Editing a minibinder against a peptidase C39 protein

The starting design is a 76-residue minibinder that rests its first and third helices against its target, a peptidase C39 domain-containing protein from Enterobacterales. All the structures and outcomes here are computed predictions, untested by experiment.

The target sequence, which may be a single domain of the protein: MKMTYKHIQQPCQHEGCGIAVMARLLQKTYEETLHIAMEKGFCDKYKRVNLAQMKRFLLYIGLENVSFIKHDGASEPKNNGIFHGRWDNVTSGARHWIACYEGLYFDPLLPHPVPHLPEGFHVTQIFNHP

The starting binder: MRLSEAEEKKAIADMDRDFDYIYRLFEDGKPDLALEKGNKYVEKYMARLGKQNPLAARFIRSVEKDIRSRYAAATA

Structure prediction before any mutation:
């Protein structure tokens, strides 16, 4: 699976960031990817994707040695891959997925990639993918 | 005895939840408990899913590898 500069935006503020990251990896539309994720069990009924679901998805698309590396949350990682993290000021912690490729962050909340992570977002898990 | 489609879906949901619990134990600085729960997790879900769902089997083996790696790092 080869990363690209194509950006997929989630359909609204409160849903679908994991689906959007999956869609980017598959090079499919958000809707096509959501259908796969619902059918194969890679998301919950609210279209949220946890670490286990993402790991199963990455194995499903043929990636090997899928392992998430713990990150300290303090620094801004710049490796190609996908990042999972949480927002400041949320005790139970809303989770969010962002892809990184060639110095750009493909944040599904935004209409285009940007050169920095969102303010207040702390990466906790990383999957390196060139 | 094979699980039905509905039973398989529930077993996978349970597997996802138990995975999150084990990773939280590592984050809470409880690697011995995480390894114990991890070994039971692998045994349980391989028995329930491993023969009928090849993707689940690959996932469970990958989780087993992850748990051992995280344990080694935490106790080094």
């Amino acid at each position: 699976m080869k990363m690209t500069y194509k950006h997929i935006q989630q359909p609204c503020q409160h849903e679908g960031c994991g689906i959007a990251v999956m869609a980017r990896l598959l090079q499919k539309t958000y809707e096509e990817t959501l259908h796969i994720a619902m059918e194969k069990g890679f998301c919950d009924k609210y279209k949220r994707v946890n670490l286990a679901q993402m790991k199963r998805f990455l194995l499903y698309i043929g990636l090997e040695n899928v392992s998430f590396i713990k990150h300290d949350g303090a620094s801004e990682p710049k490796n190609n891959g996908i990042f999972h993290g949480r927002w400041d000021n949320v005790t139970s912690g809303a989770r969010h997925w962002i892809a990184c490729y060639e110095g750009l962050y493909f944040d599904p909340l935004l209409p285009h990639p940007v050169p920095h992570l969102p303010e207040g977002f702390h990466v906790t898990q990383i999957f390196n993918h060139p | 005895m094979r699980l039905s489609e509905a039973e398989e879906k529930k077993a996978i949901a349970d597997m996802d939840r138990d995975f999150d619990y084990i990773y939280r134990l590592f984050e809470d600085g409880k690697p011995d408990l995480a390894l114990e729960k991890g070994n039971k997790y692998v045994e349980k879900y391989m028995a329930r899913l491993g023969k009928q769902n090849p993707l689940a089997a690959r996932f469970i083996r990958s989780v087993e590898k992850d748990i051992r790696s995280r344990y080694a790092a935490a106790t080094a």

On the binder's first helix, Asp16 pairs with target Arg56, Phe19 lies against target Leu51, Ala52 and Lys55, and Glu27 reaches target Gln125. On the third helix, Leu55 and Phe59 cover part of a target helix around Leu59. Further along, binder Ser62, Val63 and Asp66 gather around target Lys55, and binder Arg70 meets a target loop at Phe68.

What does Asp16→Val do to the binder? The aspartate sits against target Ala52 and forms a salt bridge with target Arg56. The mutant is predicted to bind far worse than the starting design, and it has no reliable placement on the target. Valine cannot pair with arginine, so the missing negative charge is a likely cause.

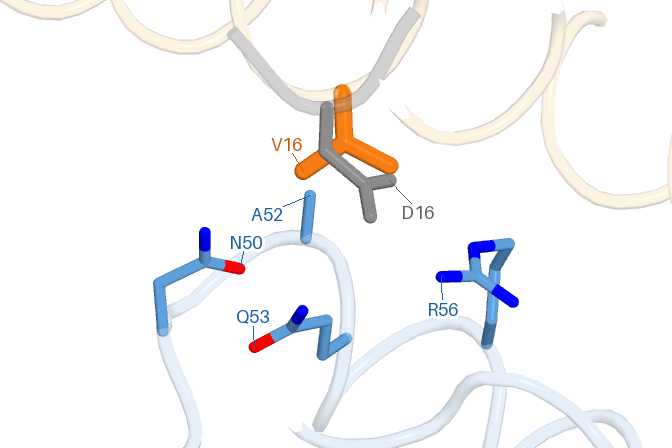
Asp16→Val overlaid on the starting pose, with the old side chain in gray, the new one in orange, and target Asn50, Ala52, Gln53 and Arg56 in blue. In every panel, a dashed line is a polar contact in that particular model; a bond that most other predictions lack is treated as absent in the text.

How about Met15→Gln, one position earlier? This methionine only grazes target Arg56. The result is a large predicted loss, with no trustworthy picture of the complex. So faint a contact does not explain the result, though methionine may help support the binder's own fold.

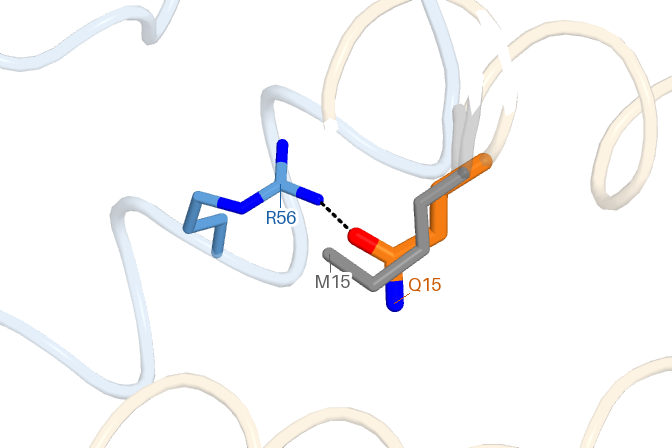
Met15→Gln beside target Arg56.

What happens with Glu27→Ser + Phe59→Ala? Glu27 hydrogen-bonds to target Gln125, while the Phe59 ring nestles among target Ala52, Lys55, Arg56 and Leu59. Predicted binding is much worse, and the binder's position becomes uncertain. Removing the ring plausibly leaves a hole in the interface, but the shorter side chain at position 27 could also be responsible.

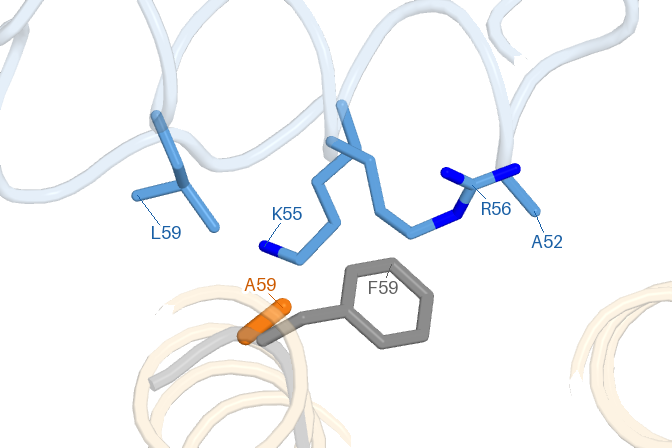
Phe59→Ala overlaid on the starting pose, with target Ala52, Lys55, Arg56 and Leu59.

How does Met15→Glu fare? It puts an acid where methionine brushes target Arg56. This mutant is predicted to bind far worse, again without a dependable pose. Both polar replacements fare badly, which suggests that methionine's nonpolar character matters in a way the target contacts do not reveal.

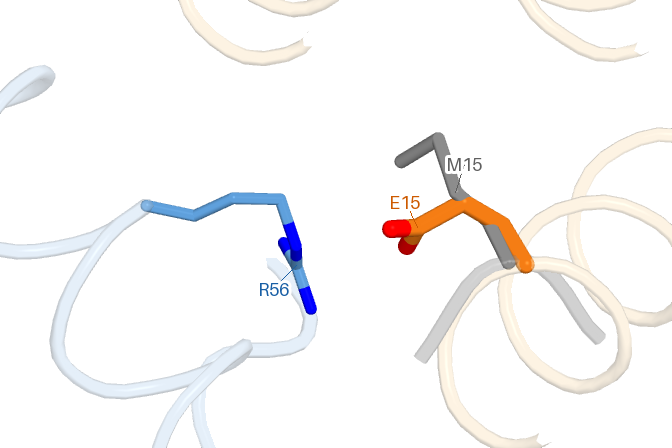
Met15→Glu overlaid on the starting pose near target Arg56.

What comes of Asp66→Glu + Ala73→Lys? Asp66 makes a salt bridge with target Lys55 and a hydrogen bond to target Ser67, while Ala73 has no lasting contact. Predicted binding is about the same, so the starting design remains the running best. Glu66 keeps the salt bridge, leans on target Ser67 and hydrogen-bonds to the backbone of target Phe68, and Lys73 finds no regular partner. Either acid seems able to serve that target lysine.

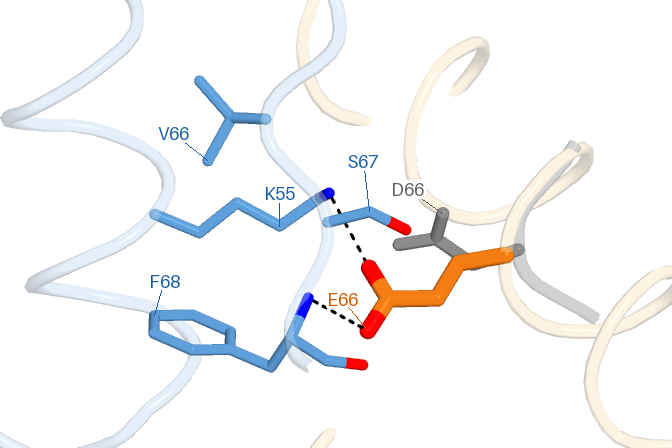
Asp66→Glu with target Lys55, Val66, Ser67 and Phe68.

What about Asp16→Leu? Here a larger nonpolar side chain replaces the aspartate that touches target Ala52 and pairs with target Arg56. A large predicted loss follows, and no clear binding arrangement emerges. Leucine suits a helix better than valine does, so their shared result points more toward the lost salt bridge than toward a disturbed helix.

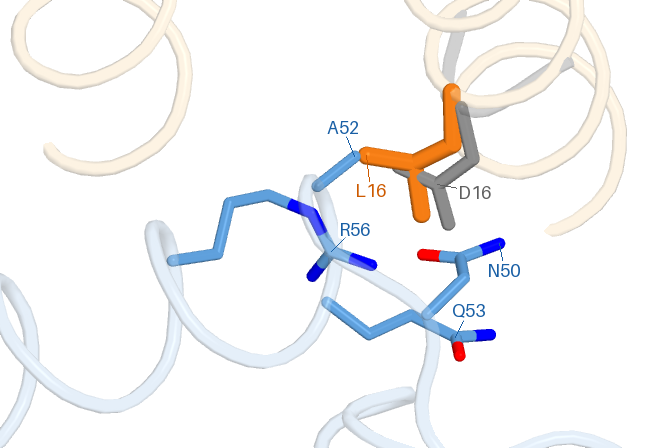
Asp16→Leu overlaid on the starting pose, with target Asn50, Ala52, Gln53 and Arg56.

How does the third helix respond to Leu55→Trp? The leucine lies against target Leu59 and Tyr60. The mutant is predicted to bind worse. Tryptophan keeps the contact with Tyr60 but gives up Leu59, perhaps because its broad, rigid ring cannot fit against both as leucine does.

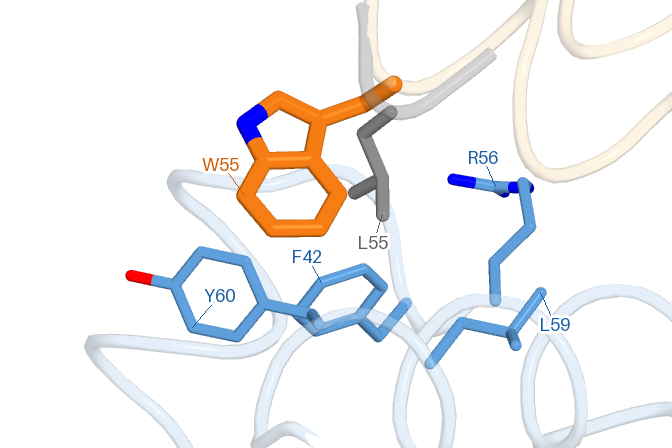
Leu55→Trp with target Phe42, Arg56, Leu59 and Tyr60.

What is the effect of Ile12→Val + Arg70→Ala? Ile12 just skims target Arg56, and Arg70 hydrogen-bonds to target Gln125 and the backbone of target Phe68. The prediction is essentially unchanged, and neither edit is kept. Val12 still skims the arginine, while Ala70 has no consistent contact. Elsewhere, binder Phe19 loses touch with target Lys55, and binder Tyr23 settles against target Gln125 with a hydrogen bond. That new bond may offset what Arg70 gives up.

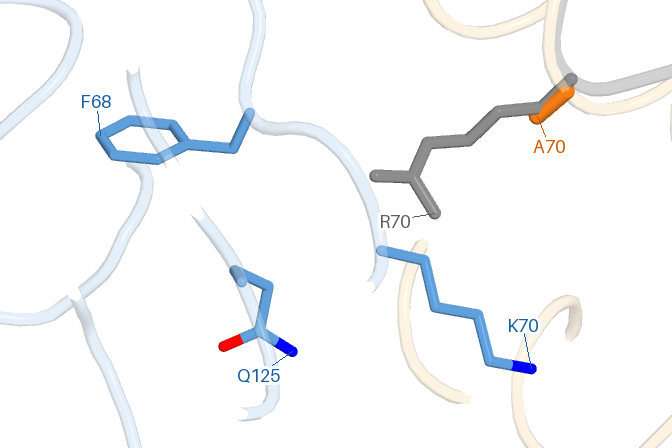
Arg70→Ala with target Phe68, Lys70 and Gln125.

Where does Phe19→Thr lead? The phenylalanine spans target Leu51, Ala52 and Lys55. This mutant is predicted to bind better and becomes the running best, so Thr19 is carried forward. The threonine touches only target Ala52, but other contacts appear along the helix. Binder Asp20 hydrogen-bonds to the backbone of target Leu51, binder Asp16 meets target Gln53, and binder Arg24 lies against target Arg95. The bulky ring may have been keeping its neighbors from seating properly.

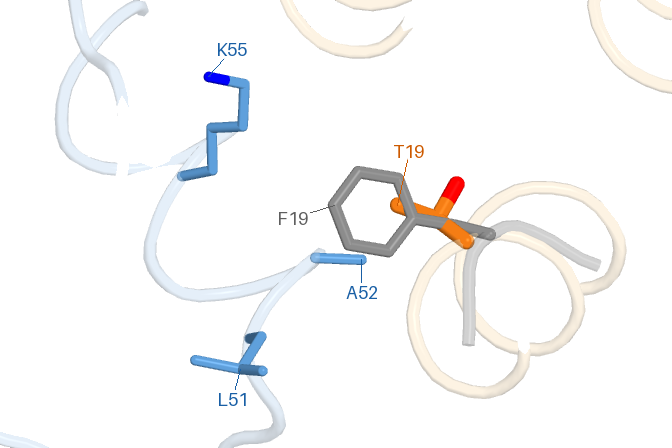
Phe19→Thr with target Leu51, Ala52 and Lys55.

With Thr19 in place, what does Ser62→Tyr do? The serine hydrogen-bonds to target Lys55 and the backbone of target Val66. The predicted loss is large, and the binder can no longer be placed with confidence. A likely reason is that there is too little room for an aromatic ring so close to the target backbone.

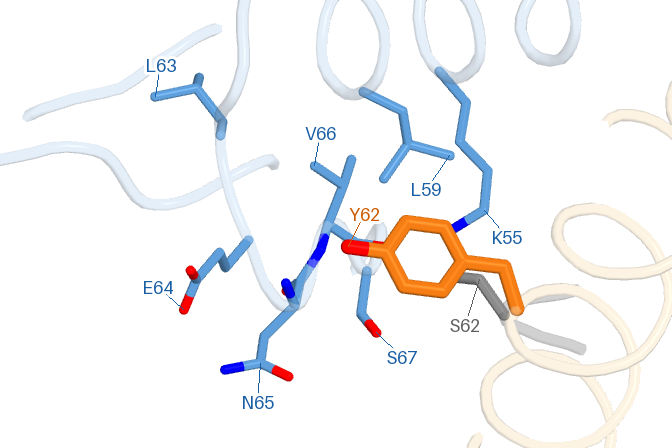
Ser62→Tyr overlaid on the earlier pose, with target Lys55, Leu59 and the stretch from Leu63 to Ser67.

What follows from Asp20→Gln + Phe26→Tyr? Asp20 rests on target Asn50 and bonds to the backbone of target Leu51, while Phe26 has only a glancing contact with target Lys70. The pair is predicted to bind far worse than the running best. Gln20 actually touches more of the target, lying against Asn50, Leu51 and Ala52 and hydrogen-bonding to the backbones of Leu51 and Ala52. Tyr26 stays at the margin. However, binder Asp16 loses target Gln53, and binder Arg24 loses target Arg95. The longer, uncharged glutamine may shift the helix, though the two edits cannot be judged separately.

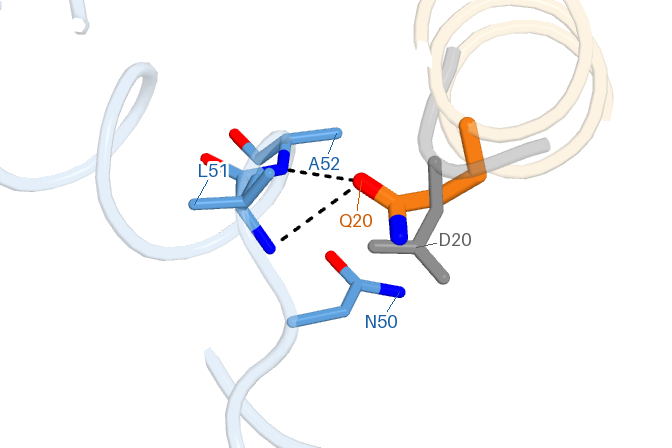
Asp20→Gln with target Asn50, Leu51 and Ala52.

How does Asp16→Arg + Glu27→Ile turn out? In the running best, Asp16 touches target Ala52 and Gln53 and pairs with target Arg56. Glu27 forms a salt bridge with target Arg95, and both touches and hydrogen-bonds to target Gln125. Predicted binding is far worse, with no convincing pose. Each edit removes an acid facing a target arginine, and Arg16 probably adds repulsion, so either or both could account for the loss.

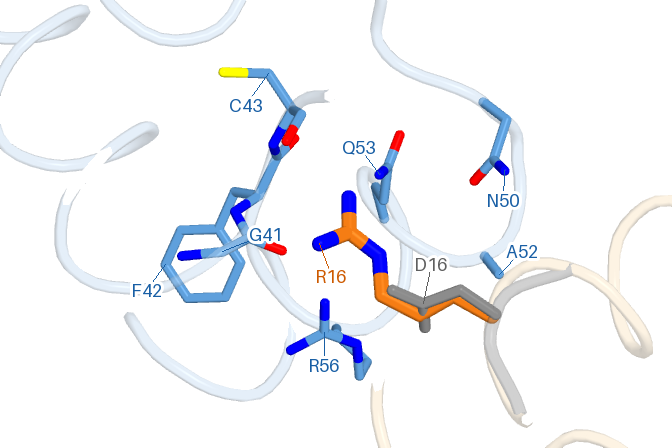
Asp16→Arg overlaid on the earlier pose, with target residues including Ala52, Gln53 and Arg56.

What does Arg70→Gln + Ala73→Glu bring? Arg70 bonds to target Gln125 and the backbone of target Phe68, and Ala73 has no stable partner on the target. The outcome is a predicted gain, and both edits join Thr19 in the running best. Gln70 preserves those hydrogen bonds and also lies against target Lys70, while Glu73 makes no persistent contact.

Nearby, binder Tyr23 now meets target Phe68, and binder Ser62 presses against target Lys55. Binder Asp66 trades its hydrogen bond to target Ser67 for one to the Phe68 backbone, and binder Asp16 slips away from target Gln53. Removing a positive charge and adding a negative one may suit the surroundings of target Lys70, but neither edit can take the credit alone.

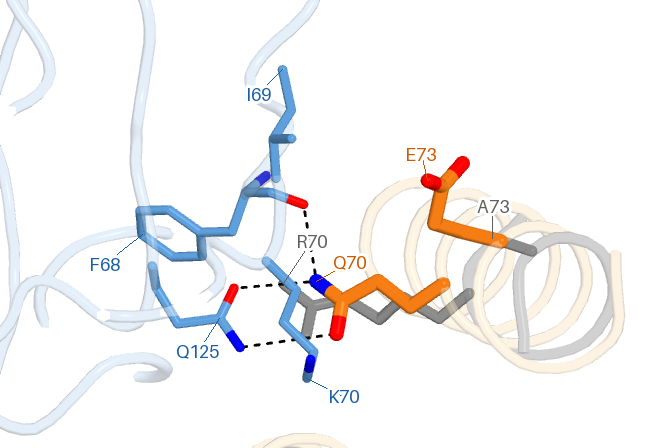
Arg70→Gln + Ala73→Glu with target Phe68, Ile69, Lys70 and Gln125.

What changes with Ser62→Glu? The serine now sits against target Lys55 and hydrogen-bonds to it and to the backbone of target Val66. Predicted binding stays roughly level, and the serine is retained. Glu62 rests on Val66 without those hydrogen bonds, while binder Tyr23 picks up packing and a hydrogen bond with target Lys55. Binder Glu27 loses its packing against target Gln125, as does binder Leu55 against target Tyr60. These shifts may cancel out, and flexible glutamate can presumably bend aside where tyrosine cannot.

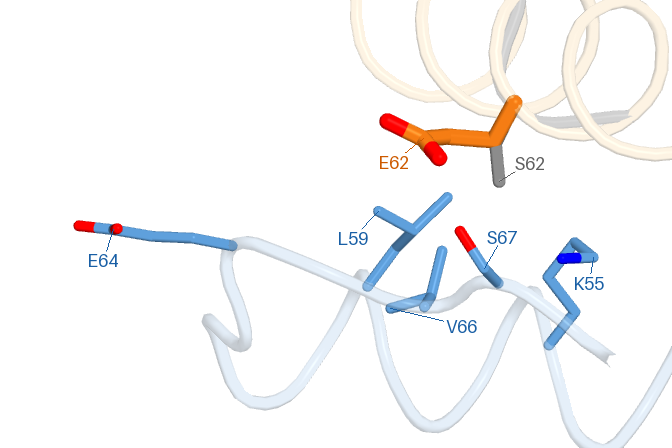
Ser62→Glu with target Lys55, Leu59, Glu64, Val66 and Ser67.

And Ser62→Ala? This removes the hydroxyl that bonds to target Lys55 and the backbone of target Val66. There is no clear predicted gain or loss, and the running best stands. Alanine only brushes those residues, so the serine's hydrogen bonds appear dispensable. That supports bulk as the trouble with tyrosine.

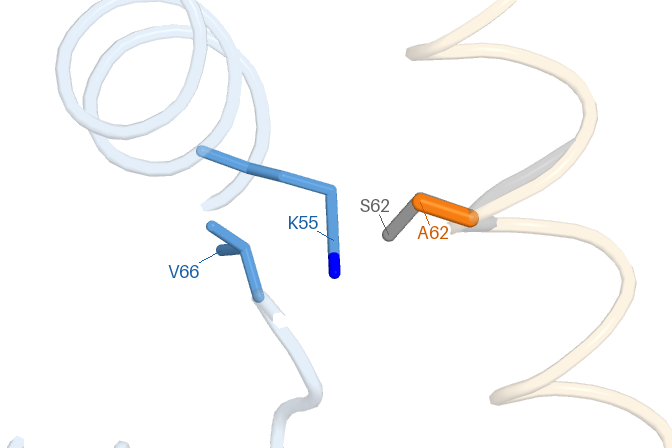
Ser62→Ala with target Lys55 and Val66.

How does Gln70→Leu compare? The glutamine lies against target Lys70 and hydrogen-bonds to target Gln125 and the backbone of target Phe68. The mutant is predicted to bind worse. Leu70 keeps only a packing contact with Phe68. Binder Glu27 no longer packs against target Gln125, and binder Ser62 loses its packing with target Lys55 and its bond to target Val66. A bulky nonpolar group probably suits these polar partners poorly. Lost hydrogen bonds may be only part of the reason, since alanine is tolerated here in the earlier double mutant, where binder Tyr23 bonds to Gln125.

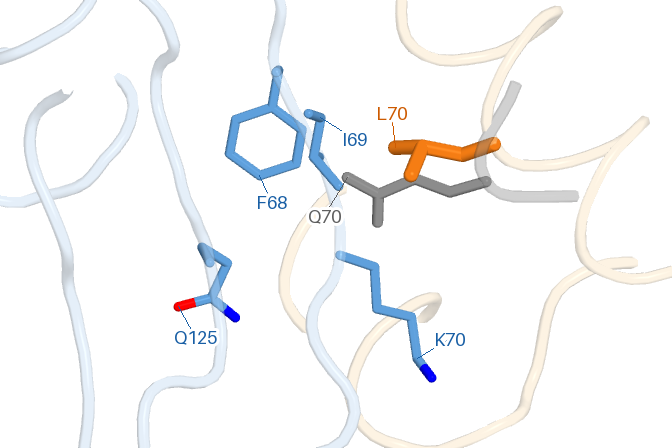
Gln70→Leu with target Phe68, Ile69, Lys70 and Gln125.

The best design overall carries Phe19→Thr + Arg70→Gln + Ala73→Glu. It is predicted to bind far better than the starting design, and its interface is modelled with confidence.

Its sequence: MRLSEAEEKKAIADMDRDTDYIYRLFEDGKPDLALEKGNKYVEKYMARLGKQNPLAARFIRSVEKDIRSQYAEATA

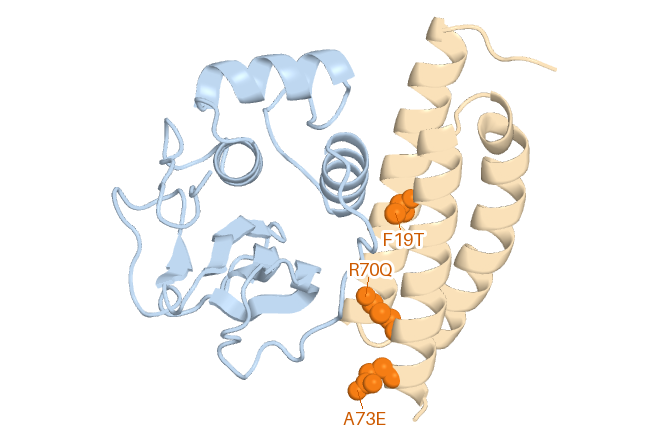
The whole final complex, with the target in pale blue, the binder in pale orange, and the side chains that differ from the start as orange spheres.

For this target, the predictions favor a binder that sets acids against its positive side chains. Binder Asp16 pairs with target Arg56, Glu27 with target Arg95, and Asp66 with target Lys55. The evidence is strongest at position 16. Glu27 is only changed alongside other edits, and position 66 appears to accept either acid.

They also favor nonpolar cover for the target helix, with binder Phe59 in the middle, Val63 against target Lys55, and leucine in preference to tryptophan at position 55. At binder position 19, the smaller threonine beats phenylalanine and comes with Asp20 reaching the target backbone. Glutamine at position 70, accompanied by Glu73, is the favored partner for the target loop around Phe68, while position 62 accepts serine, alanine or glutamate.

The changes the predictions disfavor in the binder are losing the acid at 16, placing large rings at 55 or 62, putting leucine at 70, and replacing Met15 with glutamine or glutamate, however slight its contact with the target looks. Asp20, Glu27 and Phe59 are also safest left alone, since every pair of edits that replaces one of them brings a large predicted loss.